# Tuning an antibody against a Vagococcus lutrae SH3 domain-containing protein

The starting design is an antibody Fv set against the strands and loops of an SH3 domain-containing protein from Vagococcus lutrae.

Target sequence: MPSKPETSKPQPAPSGWYAEKARFKSNQGNEPIMILDRVPNGKIIGKIYPGDKVKYDAVKHEDGYVWIRQTRSKGYGDIAIGKDNGVKRTESWGPCY

Starting design: VH: EVQLVESGGGLVQPGGSLRLSCAASGFTFTKYFMHWVRQAPGKGLEWVGALFPDGDTYYNSNLKSRFTISRDTSKNTVYLQMNSLRAEDTAVYYCARAGPLSDGRGLIYWGQGTLVTVSS VL: DIQMTQSPSSLSASVGDRVTITCRASESISNYLSWYQQKPGKAPKLLIYNANSLQSGVPSRFSGSGSGTDFTLTISSLQPEDFATYYCKQDYSRPRTFGQGTKVEIK

Structure prediction before any mutation:
Amino acid sequence: MPSKPETSKPQPAPSGWYAEKARFKSNQGNEPIMILDRVPNGKIIGKIYPGDKVKYDAVKHEDGYVWIRQTRSKGYGDIAIGKDNGVKRTESWGPCY
Amino acid sequence: EVQLVESGGGLVQPGGSLRLSCAASGFTFTKYFMHWVRQAPGKGLEWVGALFPDGDTYYNSNLKSRFTISRDTSKNTVYLQMNSLRAEDTAVYYCARAGPLSDGRGLIYWGQGTLVTVSS
Amino acid sequence: DIQMTQSPSSLSASVGDRVTITCRASESISNYLSWYQQKPGKAPKLLIYNANSLQSGVPSRFSGSGSGTDFTLTISSLQPEDFATYYCKQDYSRPRTFGQGTKVEIK
């Protein structure tokens, strides 16, 4: 879960993407996580497998999930990395570093 | 309201074929992981296979040569095609939903099941 | 394939009893385990996912614990509606596999 880089940003509102550059590694033994071209109703454009590492440059909290955004040459790849309840994160699907 | 309704079960002779349907309502299933699970009379649950939102399919190792999972997104329906049926395939077949986004969080919604009887 | 072994196969208990059911995986599945309740003639119902996360709408008397290979479902105070068969399922890899089930009967 992204936690350290985002602590330097005051919480104005959780309505948008906020900048965070880090990596996410899907947990070993967890199932593939689907990649969307946009949160929350985008198309499935791929998946990441346990152990895969992805770089990301933004984070958003929406629809009960924590999302990371990978900027791509054509658009975005959005990946849920855990759940939240609008107050705190309730599940982690792998570390961020 | 999320609902899953299985149909297409019935009596079939050994060696025959049967296609089961799972009609989904209350959600757009193309974002979810759809599973088939069966239960022989008086026995436990057995995972049959799954259809991922990207279209990939996965099967119980013992069934994959004879069973195929597919979908028709226009009808919001998942299918289980069963070929070369044997007496041991006699079971109630359940459709179930997992997800969205990842398949590791259990099967939350289940249909009522449809009975397949393979008998000569 | 990962084998899931439940024990006991059946048990008898009284309303109000603390009931414990165990599930052992043939190899580590981390915390990717779910528990289901099934009553006769009905589809299974998800109780717990990720070993210890209570599914929405499930009474708090149900709890799960464990990681790796050994997992436990606990009913802290058995109620009349809890007499059923319980199954574990590993969610770690494919093919998915269920335990053989534990029938909880009235004493």

H: and L: mark the antibody's heavy and light chains, each numbered sequentially; target residues have no prefix. All structures and binding effects are computed, and none has been measured.

H:F33 and H:P53 rest on M34, and H:L101 lies against L36, Y65 and W67. Salt bridges join H:D54 and H:D56 to K47, H:R105 to E91, and L:R94 and L:R96 to E31. Each variant is built on, and compared with, the best design so far.

## 1. H:K31Y + H:S102P + H:R105Y

Problem: Do two tyrosines and a proline suit the heavy-chain loops?

Solution: The variant comes out behind in the prediction. Originally, H:K31 hydrogen-bonds to the G42 backbone, H:S102 touches W93, and H:R105 engages N30 and E91. The variant cannot be placed reliably, so its contacts are unknown.

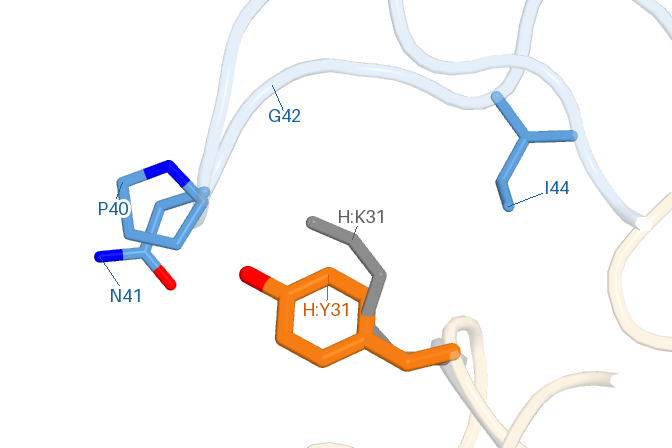
H:K31Y near G42 and I44, overlaid on the earlier pose, with the old side chain gray, the new orange and target residues blue. The close-ups each come from a single predicted structure, whose polar contacts are dashed; the text counts only contacts that most of the models share.

## 2. H:P53G + H:S102T + L:Y49V

Problem: What happens when two residues shrink and a serine gains a methyl group?

Solution: The calculation strongly disfavors this combination. It removes the proline covering M34 and I44, alters a neighbor of W93, and shortens a framework residue grazing E91. No dependable pose shows which matters.

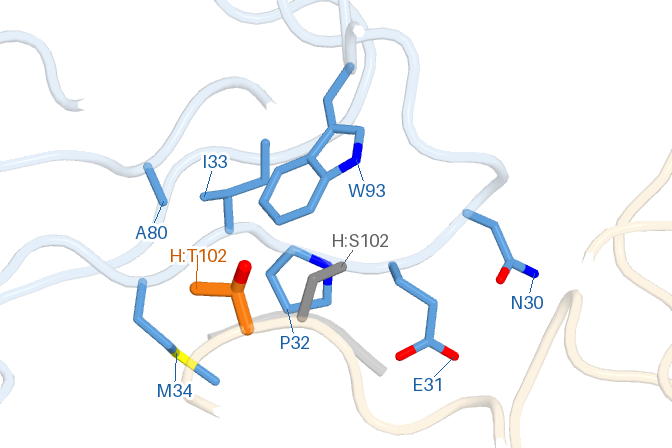
H:S102T beside I33, A80 and W93.

## 3. H:F52E + H:S102P

Problem: How does proline at H:102 fare alongside a new acid?

Solution: This pair comes out ahead in the prediction and is kept. H:F52 lay on P32, whereas H:E52 meets M34 and forms a salt bridge with K47. H:P102 extends serine's W93 contact to Y65, W67 and A80. Charge pairing and nonpolar packing may both contribute.

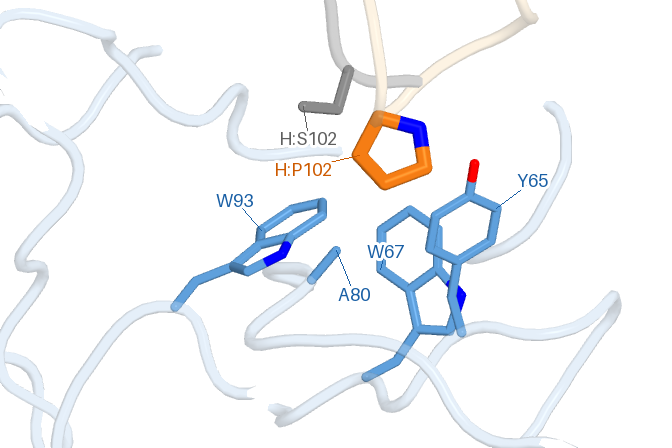
H:S102P among Y65, W67, A80 and W93, with the old binder overlaid on the new pose.

## 4. L:N31K + L:S93N

Problem: What do longer polar side chains do on the light chain?

Solution: The calculation favors them, and both carry forward. Neither original residue holds a steady contact. Now L:K31 pairs with acidic E91, while L:N93 rests on N30 and hydrogen-bonds to its backbone. The extra reach probably helps.

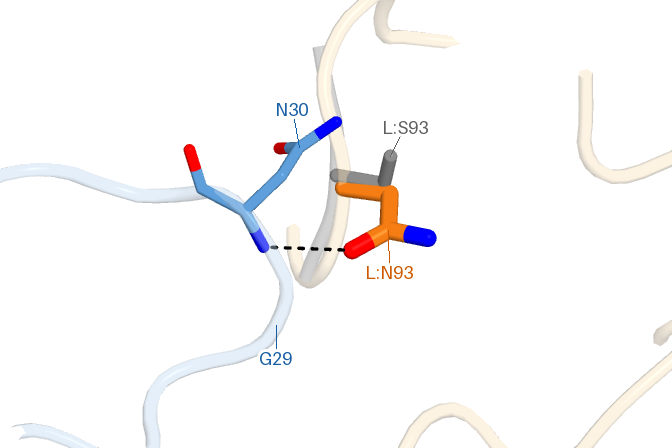
L:S93N next to G29 and N30.

## 5. H:K31Y + H:R105W

Problem: Can aromatic rings replace two positive charges?

Solution: The variant falls far behind in the prediction. Beforehand, H:K31 only brushes N41, and H:R105 brushes Q28 and E31. Such faint contacts do not explain the drop, and the new placement is uncertain.

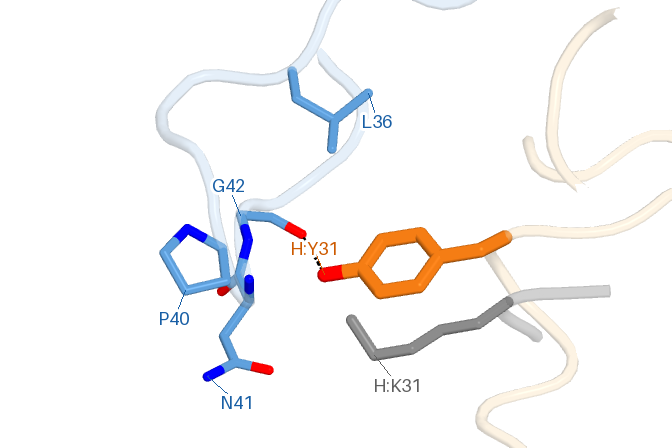
H:K31Y near L36, N41 and G42.

## 6. H:D54H + L:R94K + L:R96P

Problem: How does exchanging an aspartate and two arginines play out?

Solution: It is heavily disfavored by the calculation. H:D54 had paired with K47, and both arginines with E31. No reliable pose emerges, but histidine and proline cannot supply the original charges, making lost salt bridges a plausible cause.

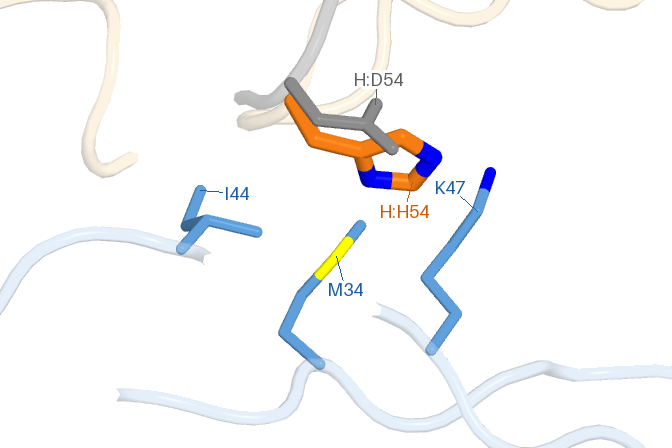
H:D54H beside M34, I44 and K47, overlaid on the earlier pose.

## 7. H:K31Y + L:S30K

Problem: What if tyrosine at H:31 comes with a light-chain lysine?

Solution: The prediction puts this variant ahead, making it the best design so far. H:Y31 trades lysine's glancing N41 contact for packing against L36. L:K30 hydrogen-bonds to the N27 backbone, where serine had no steady partner. The earlier setbacks with H:K31Y may therefore reflect its companion mutations.

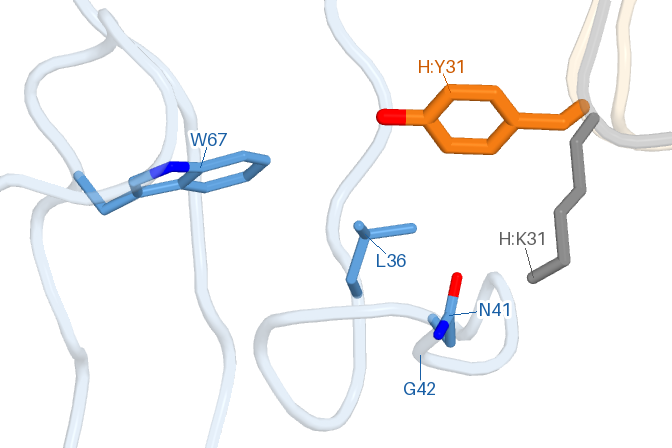
H:K31Y with L36, N41, G42 and W67.

## 8. H:T30S + L:Y92S

Problem: Is serine a match for these two sites?

Solution: The pair is strongly disfavored by the calculation. H:30 grazes I44 either way. L:S92 gains a hydrogen bond from its backbone to N30 but loses tyrosine's packing on Q28 and G29, the likelier source of the drop.

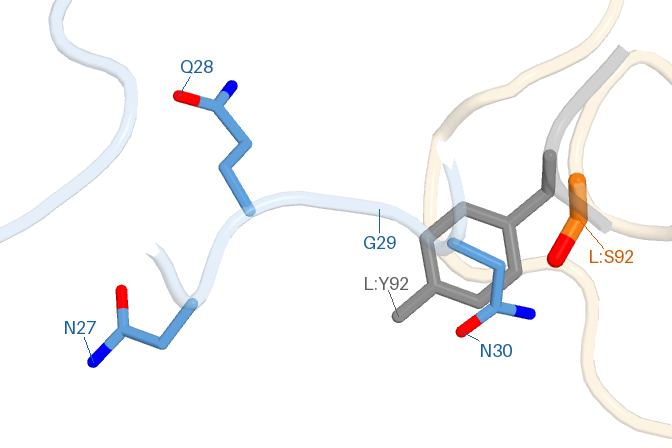
L:Y92S along the loop from N27 to N30.

## 9. H:Y58L + L:Y92F

Problem: What follows when two tyrosines become purely nonpolar residues?

Solution: The variant comes out behind in the prediction. L:F92 still covers Q28 and G29, while H:L58 loses a faint E31 contact. Either the missing hydroxyl at L:92 or the change at H:58 could be responsible.

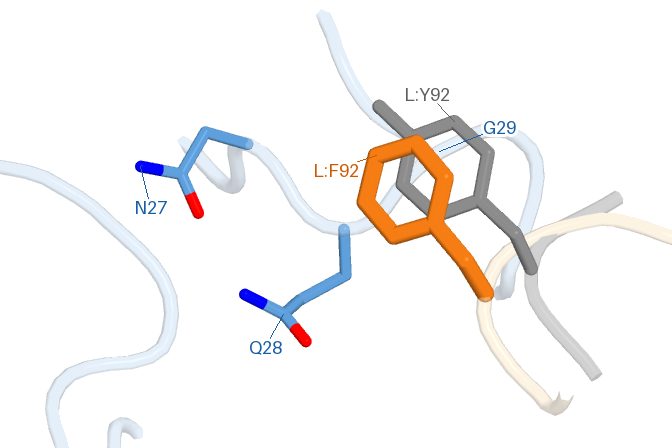
L:Y92F beside N27, Q28 and G29.

## 10. H:P53R + H:D54E + L:N93F

Problem: Does the interface welcome larger side chains here?

Solution: The calculation disfavors them by a wide margin. H:P53 had fitted against M34 and I44, H:D54 paired with K47, and L:N93 bonded to the N30 backbone. Crowding or lost hydrogen bonding is conceivable, though no trustworthy pose confirms it.

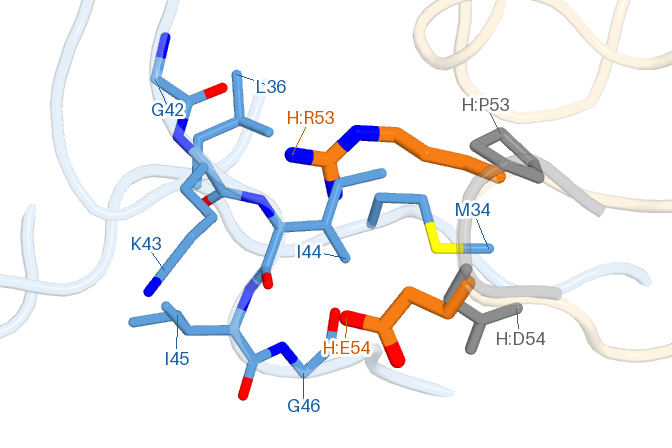
H:P53R + H:D54E near M34 and I44, overlaid on the earlier pose.

## 11. L:Y92G + L:N93D

Problem: How do glycine and aspartate suit the third light-chain loop?

Solution: They land far behind in the prediction. Glycine gives up the Q28 and G29 packing and merely skims N30. L:D93 hydrogen-bonds to N30, but without asparagine's backbone bond or packing. Again, the ring at L:92 appears to matter.

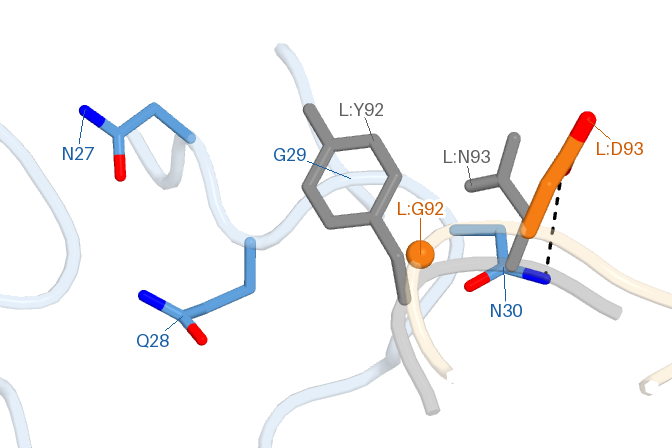
L:Y92G + L:N93D facing Q28, G29 and N30.

## 12. H:A98S + H:P100Y + H:L107K

Problem: What comes of mutating three residues without steady target contacts?

Solution: The variant is favored by the calculation, and all three mutations stay. H:Y100 now lies on M34 and L36, nonpolar partners suited to a ring. That probably drives the gain, although H:S98 and H:K107, still without steady contacts, could affect loop shape.

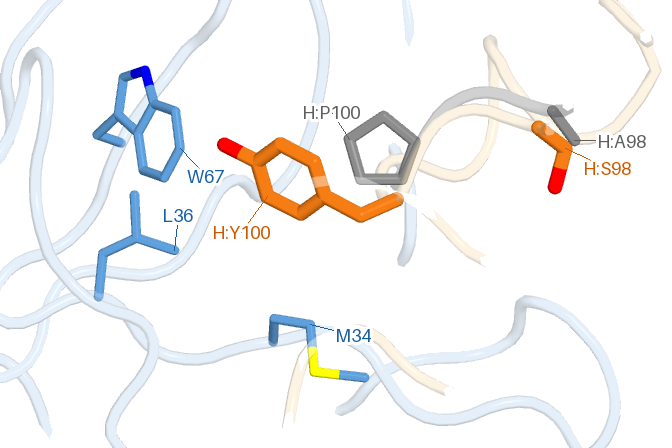
H:P100Y + H:A98S with M34, L36 and W67.

## 13. H:E52D + H:R105F + L:Y32F

Problem: Are a shorter acid and two phenylalanines a good exchange?

Solution: The prediction places them far behind. H:D52 retains the K47 salt bridge. H:F105 touches E31 but loses arginine's salt bridge there and its bond to the Q28 backbone, while L:F32 loses tyrosine's hydrogen bond to Q28. These polar losses likely contribute.

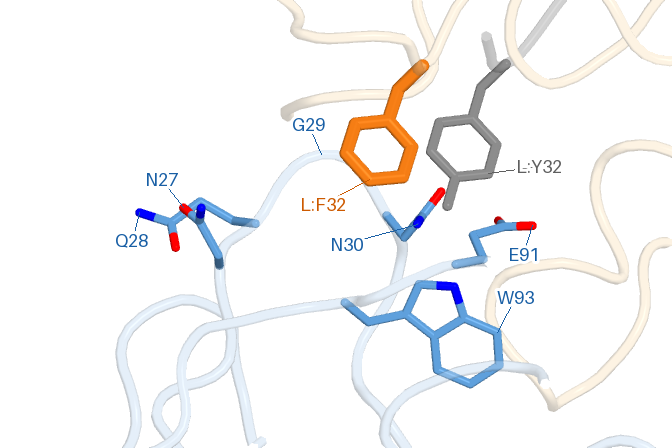
L:Y32F near Q28, G29 and E91.

## 14. H:R105Q + L:R94Y

Problem: Can neutral polar residues stand in for two arginines?

Solution: This variant is sharply disfavored by the calculation. L:Y94 preserves the bond from its backbone to N30 and the packing on E31. H:Q105 also touches E31, but the salt bridge and Q28 contacts disappear, suggesting it is the costlier mutation.

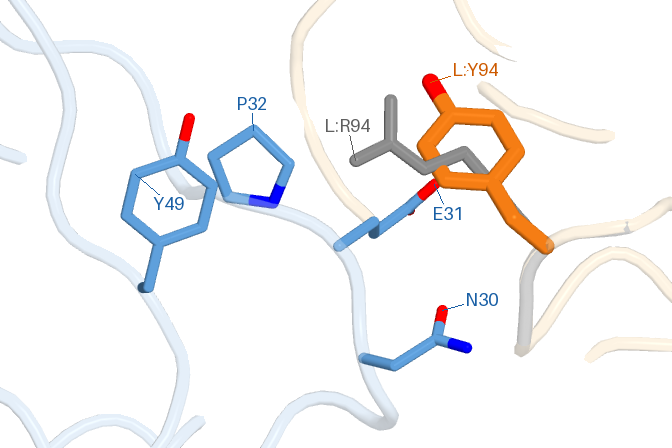
L:R94Y beside N30, E31 and P32.

## 15. H:Y31R + H:D54P + H:R105E

Problem: What does redistributing the heavy chain's charges do?

Solution: The variant comes out far behind in the prediction. H:R31 bonds to the backbone of P40 instead of G42. H:P54 loses the K47 salt bridge, as does nearby H:E52. H:E105 has no lasting contact, perhaps because E31, arginine's former partner, repels it.

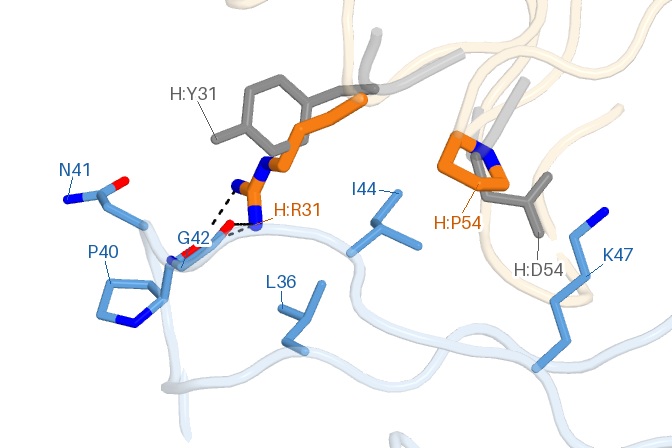
H:Y31R + H:D54P with P40, G42, I44 and K47.

## What the target wants

Variant 12 is the overall best, far ahead of the start in the prediction. It carries H:K31Y + H:F52E + H:A98S + H:P100Y + H:S102P + H:L107K + L:S30K + L:N31K + L:S93N.

Final design: VH: EVQLVESGGGLVQPGGSLRLSCAASGFTFTYYFMHWVRQAPGKGLEWVGALEPDGDTYYNSNLKSRFTISRDTSKNTVYLQMNSLRAEDTAVYYCARSGYLPDGRGKIYWGQGTLVTVSS VL: DIQMTQSPSSLSASVGDRVTITCRASESIKKYLSWYQQKPGKAPKLLIYNANSLQSGVPSRFSGSGSGTDFTLTISSLQPEDFATYYCKQDYNRPRTFGQGTKVEIK

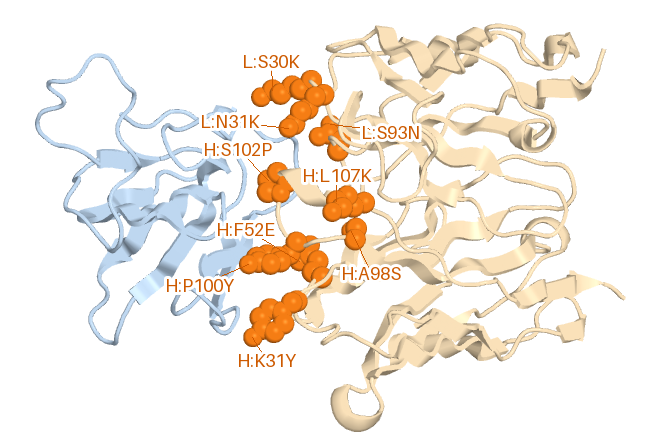
The final complex, with the target pale blue, the binder pale orange and side chains changed from the start as orange spheres.

The predictions favor nonpolar and aromatic cover for M34, L36 and I44, supplied by H:Y31, H:F33, H:P53 and H:Y100, with H:L101 and H:P102 against W93. They also favor complementary charges: acids at H:52, H:54 and H:56 for K47, H:D103 for K83, arginines at H:105 and L:96 for E31, and L:K31 for E91. The loop from N27 to N30 is best served by the hydrogen bonds of L:K30 and L:N93 and by tyrosines at L:32 and L:92, which both pack and bond.

Every variant replacing H:P53, H:D54, H:R105, L:Y92 or L:R94 is disfavored, although no mutation is tested alone. The calculations thus argue against stripping charges opposite K47 and E31 or shrinking the ring over Q28 and G29, and for giving idle loop positions side chains that reach a chemically matching partner.